# Designing a minibinder for Stage 0 sporulation protein A homolog

The target is Stage 0 sporulation protein A homolog.

Target sequence: MRILIAEDDFASRKAILKFLSVYGECDVTVDGMEAIDAFMMAIEEEDPYDLVCLDVMMPVMDGYQALKNIRDIEREHNVPQSEQAKVIMTTALNEEKNVKMAFDLGCTVYCAKPIDVDKLRDILNKLGLTD

Starting binder: GILDKYNFIIFREPNEVFFYADKNLDDEDKEYVKKLLFEILLSKPNVSEEDYSFSFKEEYFYSLSGNPYSIPRMILLKR

Predicted complex (target, then binder):
Amino acid sequence: MRILIAEDDFASRKAILKFLSVYGECDVTVDGMEAIDAFMMAIEEEDPYDLVCLDVMMPVMDGYQALKNIRDIEREHNVPQSEQAKVIMTTALNEEKNVKMAFDLGCTVYCAKPIDVDKLRDILNKLGLTD
Amino acid sequence: GILDKYNFIIFREPNEVFFYADKNLDDEDKEYVKKLLFEILLSKPNVSEEDYSFSFKEEYFYSLSGNPYSIPRMILLKR
Repeated sequence: MRILIAEDDFASRKAILKFLSVYGECDVTVDGMEAIDAFMMAIEEEDPYDLVCLDVMMPVMDGYQALKNIRDIEREHNVPQSEQAKVIMTTALNEEKNVKMAFDLGCTVYCAKPIDVDKLRDILNKLGLTD
Repeated sequence: GILDKYNFIIFREPNEVFFYADKNLDDEDKEYVKKLLFEILLSKPNVSEEDYSFSFKEEYFYSLSGNPYSIPRMILLKR
């Protein structure tokens, strides 16, 4: 499994990287623009990411903008829905409008911080991402 | 907000929306979450509340250390 992580906070980045590294190769970025560039490159190389983890609050481009661009890239490359990356959004702020907007934009999982790795492992299994 | 009380995860599958929290929701918060999950699910065209059922359950899981814990789970399922 190929994983893309976009997180600018060092502690959060270290925690999610440690957890997700068990499941596959992780590429780490620190803002939404880097995440989009990495995502596009992976599709062009015909080795797309299976999982993308985006922090909501990032410099340059936030997680909502990054998510929209990632889904636009998949649409432009005619990626079938069954093959599209699963997207986890993480956030410290949990307002109803922010949660609904994330799902409207195409997120798969919305997580409050700090990330509960036991629950997230369970969800990755339900999504068919773990073996 | 109400969700700030909880360390939660929401995830969406084509016909289901799941909500997990770190502790039991009080009755008022259960109603809030139910509305939120319906809004997430019903944002798609041709979806109706009557096509879905709602359940609230506690599920028991084991941590990586092997200790049992329970989490509240709220599910909207297509009928």

All structures and outcomes here come from a structural model and, though plausible, have not been checked by experiment.

## I2V/P68K

The binder's Ile2, in a loop, and Pro68, in strand 4, make no steady contact with the target. What does I2V/P68K do?

Result: Predicted binding is stronger. Neither new residue holds a contact, so the effect is probably indirect. Elsewhere, binder Tyr20 gains a hydrogen bond to target Asp122, and binder Arg73 no longer sits near the like-charged target Lys126. This mutant becomes the current lead, the design each mutant is built on and compared with until one replaces it.

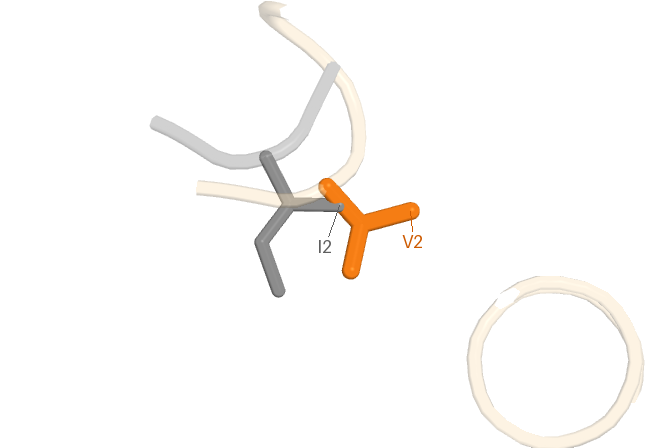
I2V has no target residue close enough to draw; close-ups show old side chains in gray, new ones in orange and target residues in blue. Throughout, dashed lines are the polar contacts of just the one model drawn; the text goes by what most predictions agree on, which may be fewer bonds.

## L36I/Y69N

Leu36, in the binder's helix, packs against target Glu96 and Lys100, while Tyr69 in strand 4 grazes target Lys119. How does L36I/Y69N fare?

Result: The mutant is less likely to bind, by the model. Ile36 keeps Glu96 but loses Lys100, and Asn69 has no steady partner. Branching nearer the backbone may limit isoleucine's reach.

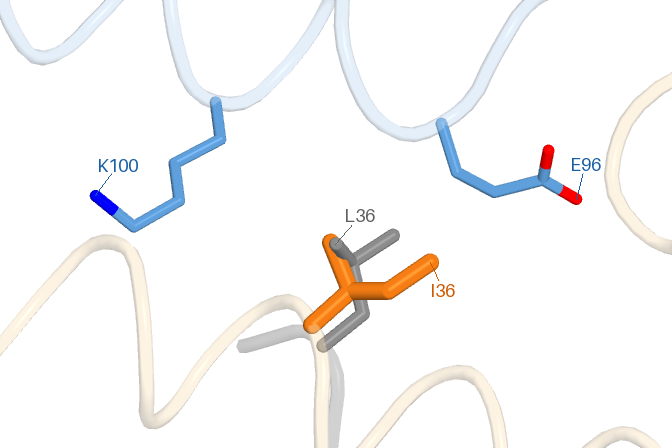
L36I with target Glu96 and Lys100.

## N7F/Y20R

Binder loop residue Asn7 hydrogen-bonds to the backbone of target Pro114. Tyr20, in strand 2, lies against target Lys119, Asp122 and Ile123. What follows from N7F/Y20R?

Result: Predicted binding is much weaker. Arg20 forms a salt bridge with Asp122 but loses the packing. Phe7 takes up contacts typical of binder Phe8, including the backbone bond to target Ala112, suggesting that the strand slips out of register.

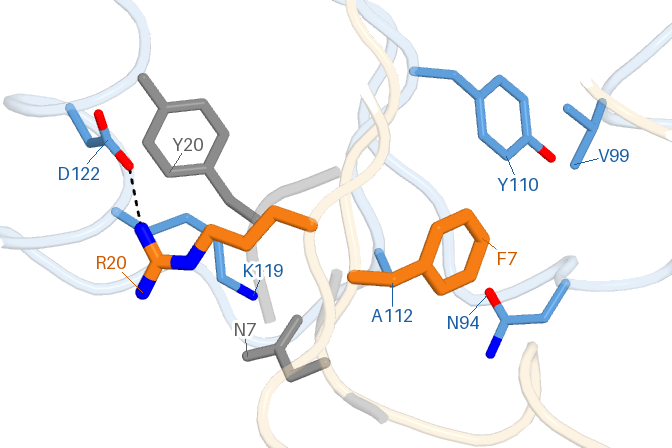
N7F/Y20R, with the old binder laid onto the new pose, near target Asn94, Tyr110, Ala112 and Asp122.

## Y20R/E39I

Binder Tyr20 both packs on and hydrogen-bonds to target Asp122. Glu39, in the binder's helix, forms a salt bridge with target Lys100 but lies near the like-charged Glu96. Does Y20R/E39I help?

Result: No, predicted binding weakens. Arg20 pairs with Asp122 but leaves target Lys119 and Ile123, while Ile39 only packs against Lys100. The new salt bridge apparently cannot repay the lost one and the lost ring contacts.

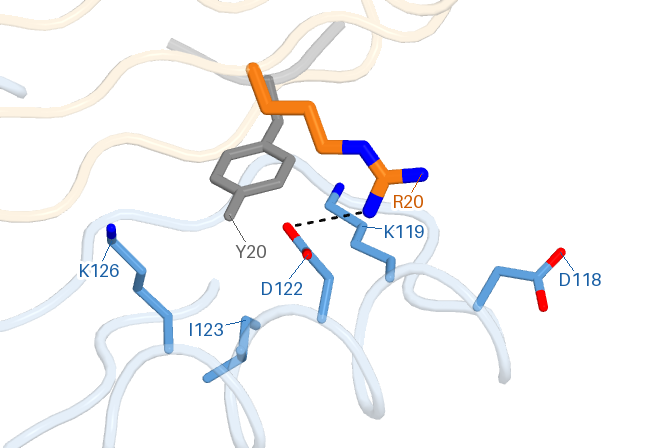
Y20R with target Lys119, Asp122 and Ile123.

## F8V/Y20V

In binder strand 1, Phe8 nestles among target Asn94, Val99, Tyr110 and Ala112. Binder Tyr20 covers target Lys119, Asp122 and Ile123. What happens with F8V/Y20V?

Result: By the model, binding becomes far less likely. Val8 retains only the backbone bond to Ala112, and Val20 reaches only Lys119. Valine is probably too small to cover these surfaces.

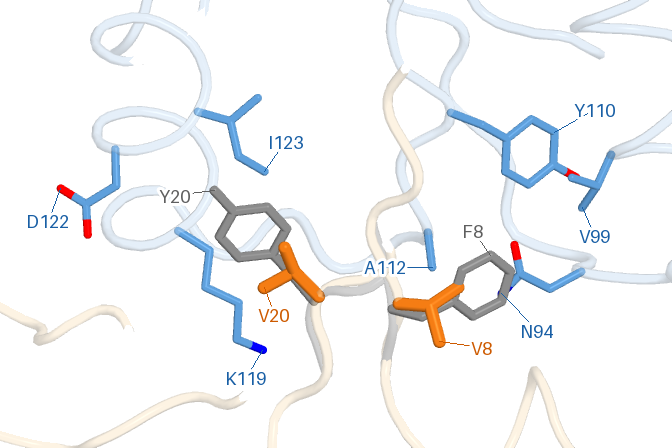
F8V/Y20V with target Asn94, Val99, Tyr110, Ala112, Lys119, Asp122 and Ile123.

## F8Y/Y32F

Binder Phe8 touches target Val99 among its neighbors, and Tyr32, in the binder's helix, hydrogen-bonds to target Glu96. F8Y/Y32F adds one hydroxyl and removes another. How does the exchange turn out?

Result: Predicted binding is weaker. Tyr8 gains a hydrogen bond to target Asn94 but loses Val99, and Phe32 packs on Glu96 without bonding to it. Either loss could be responsible.

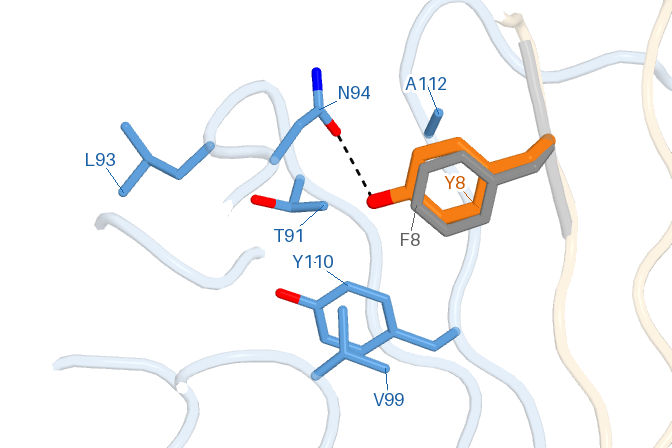
F8Y with target Asn94, Val99, Tyr110 and Ala112.

## F11K/A21P

Phe11, in binder strand 1, packs against target Thr108, Ile123, Lys126 and Leu127. Ala21, in strand 2, brushes target Lys119. What is the effect of F11K/A21P?

Result: The model makes this mutant less likely to bind. Lys11 lies against target Val109 and Leu127, placing a charge on a largely nonpolar patch. Pro21 still brushes Lys119, but proline may distort the strand.

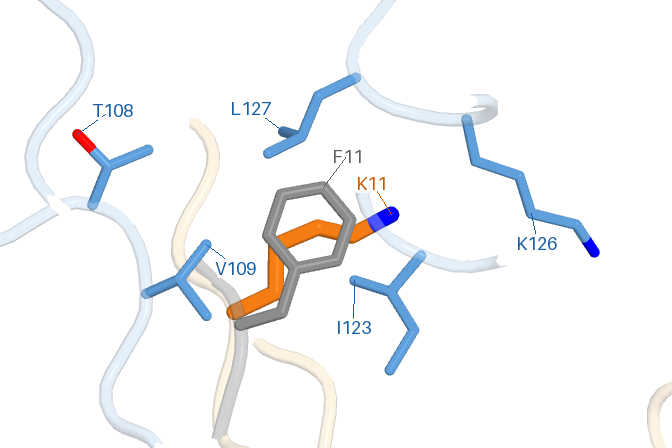
F11K with target Thr108, Val109, Ile123, Lys126 and Leu127.

## F8L/S43K

Binder Phe8 packs among target Asn94, Val99, Tyr110 and Ala112, whereas loop residue Ser43 only skims target Phe103 and Asp104. Where does F8L/S43K leave the design?

Result: Predicted binding is far weaker. Leu8 scarcely reaches Tyr110 and loses the backbone bond to Ala112, and Lys43 finds no steady partner. Hydrophobicity alone seems insufficient at position 8, where a flat ring may fit better.

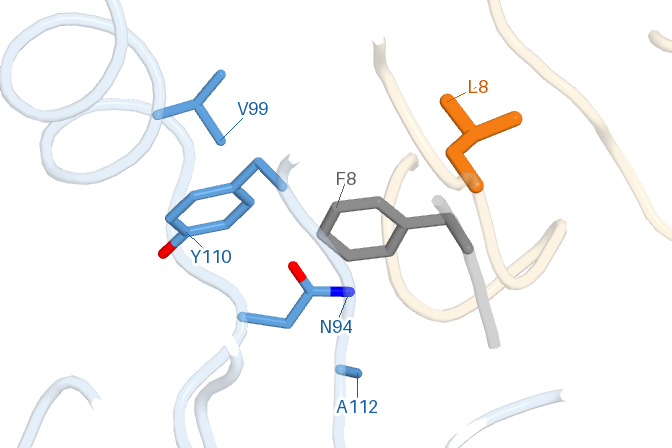
F8L with target Asn94, Val99, Tyr110 and Ala112.

## R12Q/E59F

Arg12, in binder strand 1, packs on target Phe103 and pairs backbones with Thr108. Glu59, in strand 3, forms a salt bridge with target Lys126. How does R12Q/E59F compare?

Result: It is less likely to bind, by the model. Gln12 preserves arginine's contacts, while Phe59 trades the salt bridge for packing on target Asp122. The missing charge pair is the more likely cause.

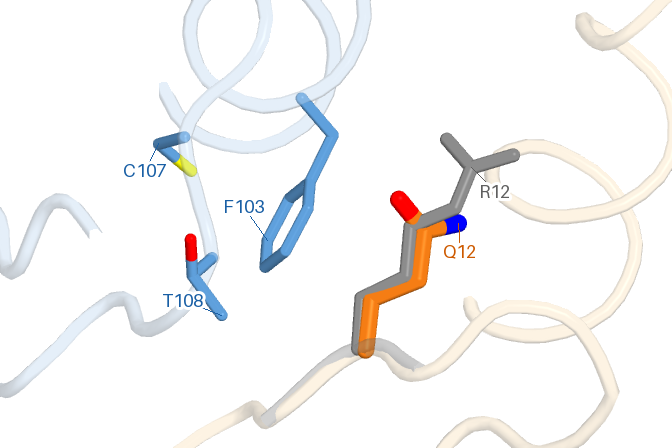
R12Q with target Phe103, Cys107 and Thr108.

## E13D/E39N

Glu13, in binder strand 1, lightly touches target Lys126 and Leu127, and binder Glu39 pairs with target Lys100. What does E13D/E39N bring?

Result: It brings weaker predicted binding. The shorter Asp13 has no steady contact. Asn39 hydrogen-bonds to target Glu96 but abandons Lys100, apparently a poor trade.

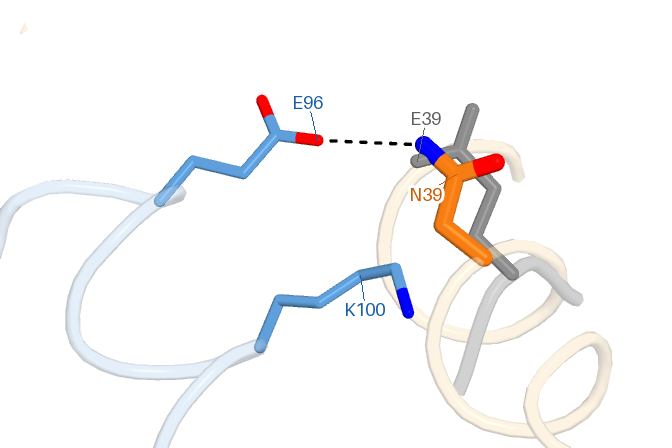
E39N with target Glu96 and Lys100.

## D4E/E39A

Binder loop residue Asp4 grazes target Asn94, while binder Glu39 sits between attraction to target Lys100 and repulsion from Glu96. Does D4E/E39A change the outlook?

Result: Yes, predicted binding is weaker. Glu4 still only grazes Asn94, and Ala39 touches Lys100 without a salt bridge. Together with the isoleucine and asparagine mutants, this suggests that Glu39's attraction outweighs its repulsion.

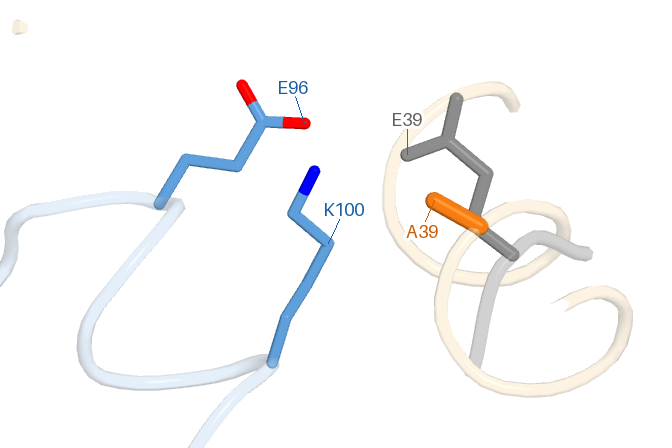
E39A with target Glu96 and Lys100.

## I10E/F11A

In strand 1, binder Ile10 packs on target Phe103 and pairs backbones with Tyr110. Its neighbor Phe11 covers target Thr108, Ile123, Lys126 and Leu127. What comes of I10E/F11A?

Result: The mutant is far less likely to bind, and the model cannot place it reliably. Putting a charge beside Phe103 while stripping away the adjacent ring probably undermines the nonpolar core of the interface.

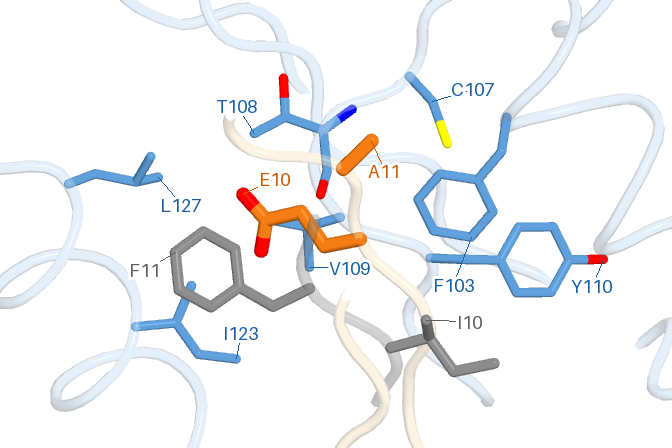
I10E/F11A laid onto the earlier design's pose, near target Phe103, Thr108, Tyr110, Ile123 and Leu127.

## S43T/E59L

Binder Ser43 skims target Phe103 and Asp104, and binder Glu59 pairs with target Lys126. How does S43T/E59L do?

Result: Predicted binding weakens. Thr43 packs against Asp104, but Leu59 has no steady contact. As with phenylalanine at 59, losing the salt bridge is a plausible explanation.

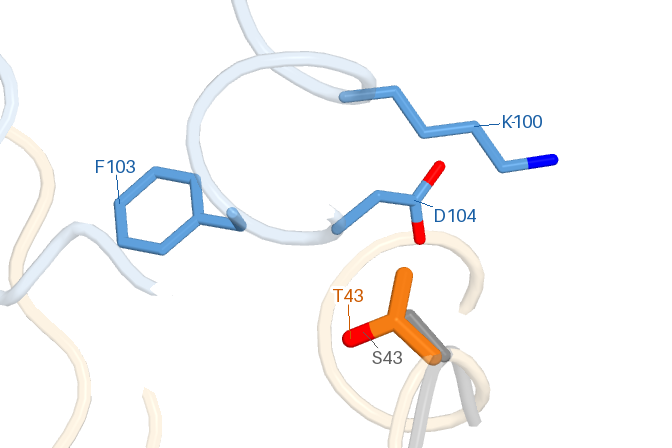
S43T with target Lys100, Phe103 and Asp104.

## I9N/L64I

Ile9, in binder strand 1, packs against target Cys111, Lys119 and Ile123. Binder loop residue Leu64 rests on target Asp118. What does I9N/L64I do?

Result: Binding is much less likely, by the model. Asn9 keeps Cys111 and Ile123 but loses Lys119, and Ile64 shifts to target Arg121. Burying a polar amide among nonpolar side chains is the likely cost.

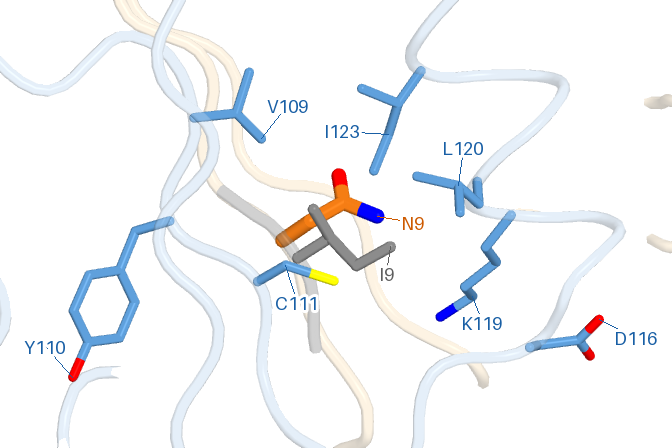
I9N with target Cys111, Lys119, Leu120 and Ile123.

## I10L/L64Y

Binder Ile10 contacts target Phe103 and Tyr110, while binder Leu64 lies on target Asp118. What should we expect from I10L/L64Y?

Result: Predicted binding is much weaker. Leu10 keeps isoleucine's contacts, Tyr64 has no steady one, and binder Glu59 loses its salt bridge to target Lys126. The contacts do not fully explain so large a drop, though leucine's lower preference for strands may contribute.

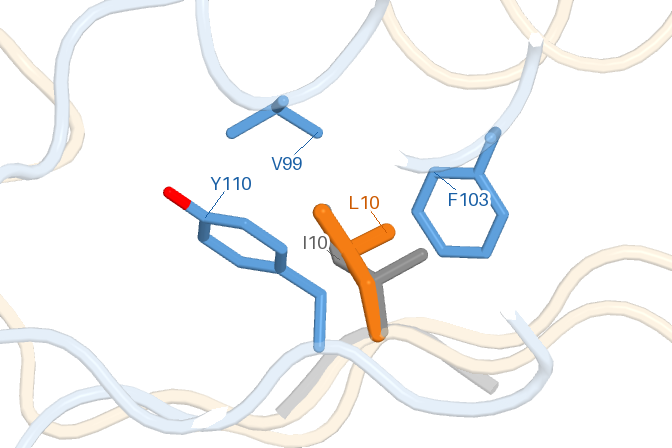
I10L with target Val99, Phe103 and Tyr110.

## F11I/L42S

Binder Phe11 packs against target Thr108, Ile123, Lys126 and Leu127. Leu42, in the binder's helix, has no steady target contact. How does F11I/L42S fare?

Result: The mutant is more likely to bind, by the model, and becomes the current lead. Ile11 packs on target Val109 and Leu127, while Ser42 has no steady contact. Binder Phe18 now reaches Leu127, and binder Tyr60 makes a backbone hydrogen bond to Lys126. A compact, uncharged side chain that favors strands may let these neighbors settle closer, although L42S could also contribute.

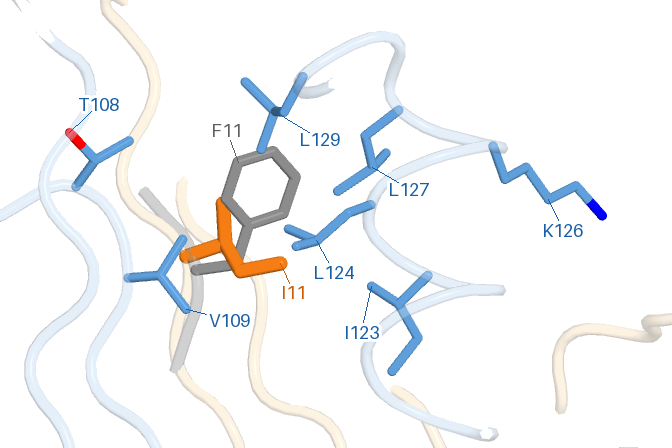
F11I with target Thr108, Val109, Ile123, Lys126 and Leu127.

## R12K/L64K

In the current lead, Arg12 contacts target Phe103 and Thr108, and Leu64 packs on target Arg121. What changes with R12K/L64K?

Result: Predicted binding is about the same, so the current lead stays. Lys12 reproduces arginine's contacts. Lys64 sits near the like-charged Arg121 at no evident cost, perhaps because solvent screens the charges.

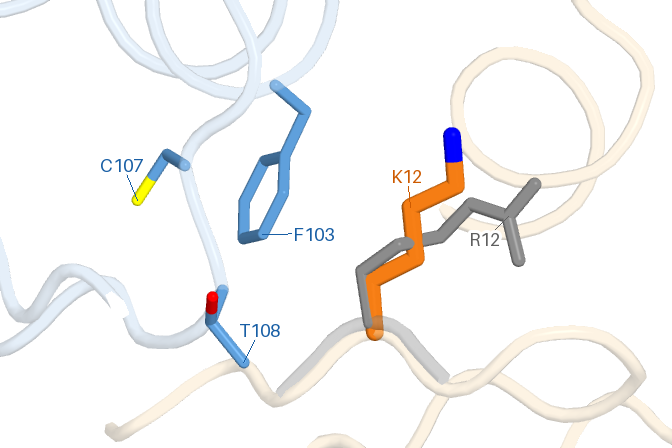
R12K with target Phe103, Cys107 and Thr108.

## F8L/I10V

Binder Phe8 packs among target Asn94, Val99, Tyr110 and Ala112, and binder Ile10 rests on target Phe103. What is the outcome of F8L/I10V?

Result: By the model, this mutant is far less likely to bind. Val10 keeps its contacts and adds Val99, but Leu8 makes only a backbone hydrogen bond to Asn94. Both F8L mutants lose the Ala112 pairing and binder Asn7's bond to target Pro114, suggesting that the ring anchors this end of the strand.

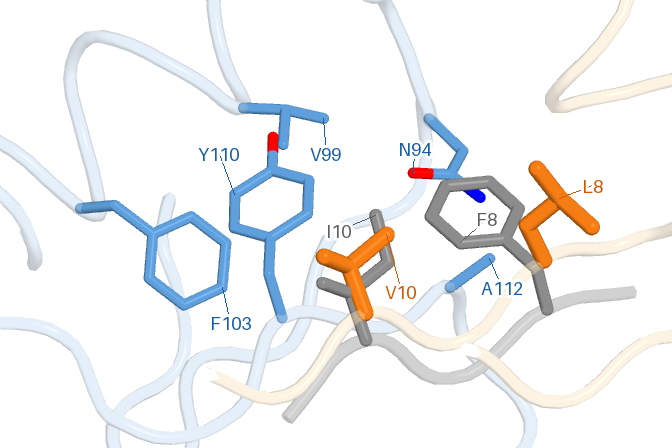
F8L/I10V with target Asn94, Val99, Phe103, Tyr110 and Ala112.

## I11E/D22W

Binder Ile11 packs on target Val109 and Leu127, while loop residue Asp22 just brushes target Lys119. How does I11E/D22W compare?

Result: Predicted binding is far weaker. Glu11 packs on target Ile123 and forms a salt bridge with Lys126, but leaves Val109 and Leu127. Binder Phe18 also loses Leu127, and Trp22 merely brushes Lys119. The charge pair probably cannot replace the nonpolar packing.

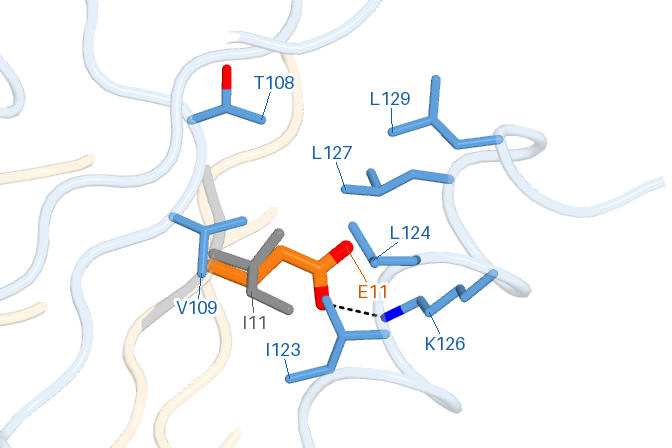
I11E with target Val109, Ile123, Lys126 and Leu127.

## What this target wants from a binder

The best design carries I2V/F11I/L42S/P68K. Its predicted binding is much stronger than the starting binder's, and the model is confident in its interface.

Final binder: GVLDKYNFIIIREPNEVFFYADKNLDDEDKEYVKKLLFEILSSKPNVSEEDYSFSFKEEYFYSLSGNKYSIPRMILLKR

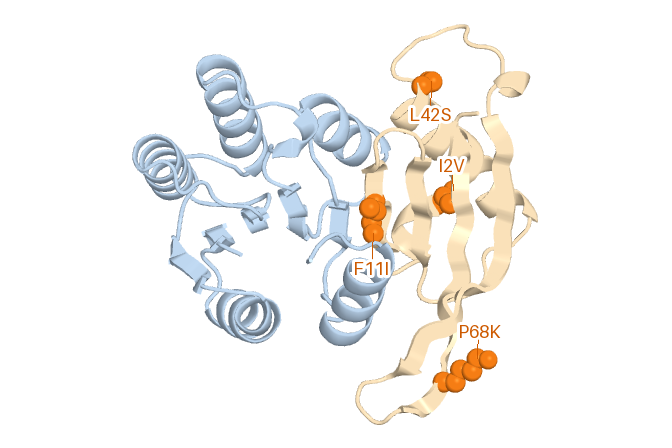
The final complex, with the target in pale blue, the binder in pale orange and side chains that differ from the start as orange spheres.

Because mutations come in pairs, preferences at single positions are inferences. The predictions favor a binder strand whose residues 8, 10 and 12 pair backbones with target Ala112, Tyr110 and Thr108. They favor phenylalanine at 8, among target Asn94, Val99 and Tyr110, and isoleucine at 9, 10 and 11, against target Cys111, Phe103 and the Val109/Leu127 patch respectively. Position 12 appears to accept arginine or lysine.

Around this strand, the model favors binder Asn7 bonding to target Pro114, Tyr20 on target Ile123, and Tyr32 and Leu36 by target Glu96. It also favors glutamates at binder positions 39 and 59, paired with target Lys100 and Lys126.

The predictions argue against replacing Phe8, shrinking Tyr20, removing either glutamate, or putting polar or charged side chains at 9 to 11, even where a new salt bridge forms.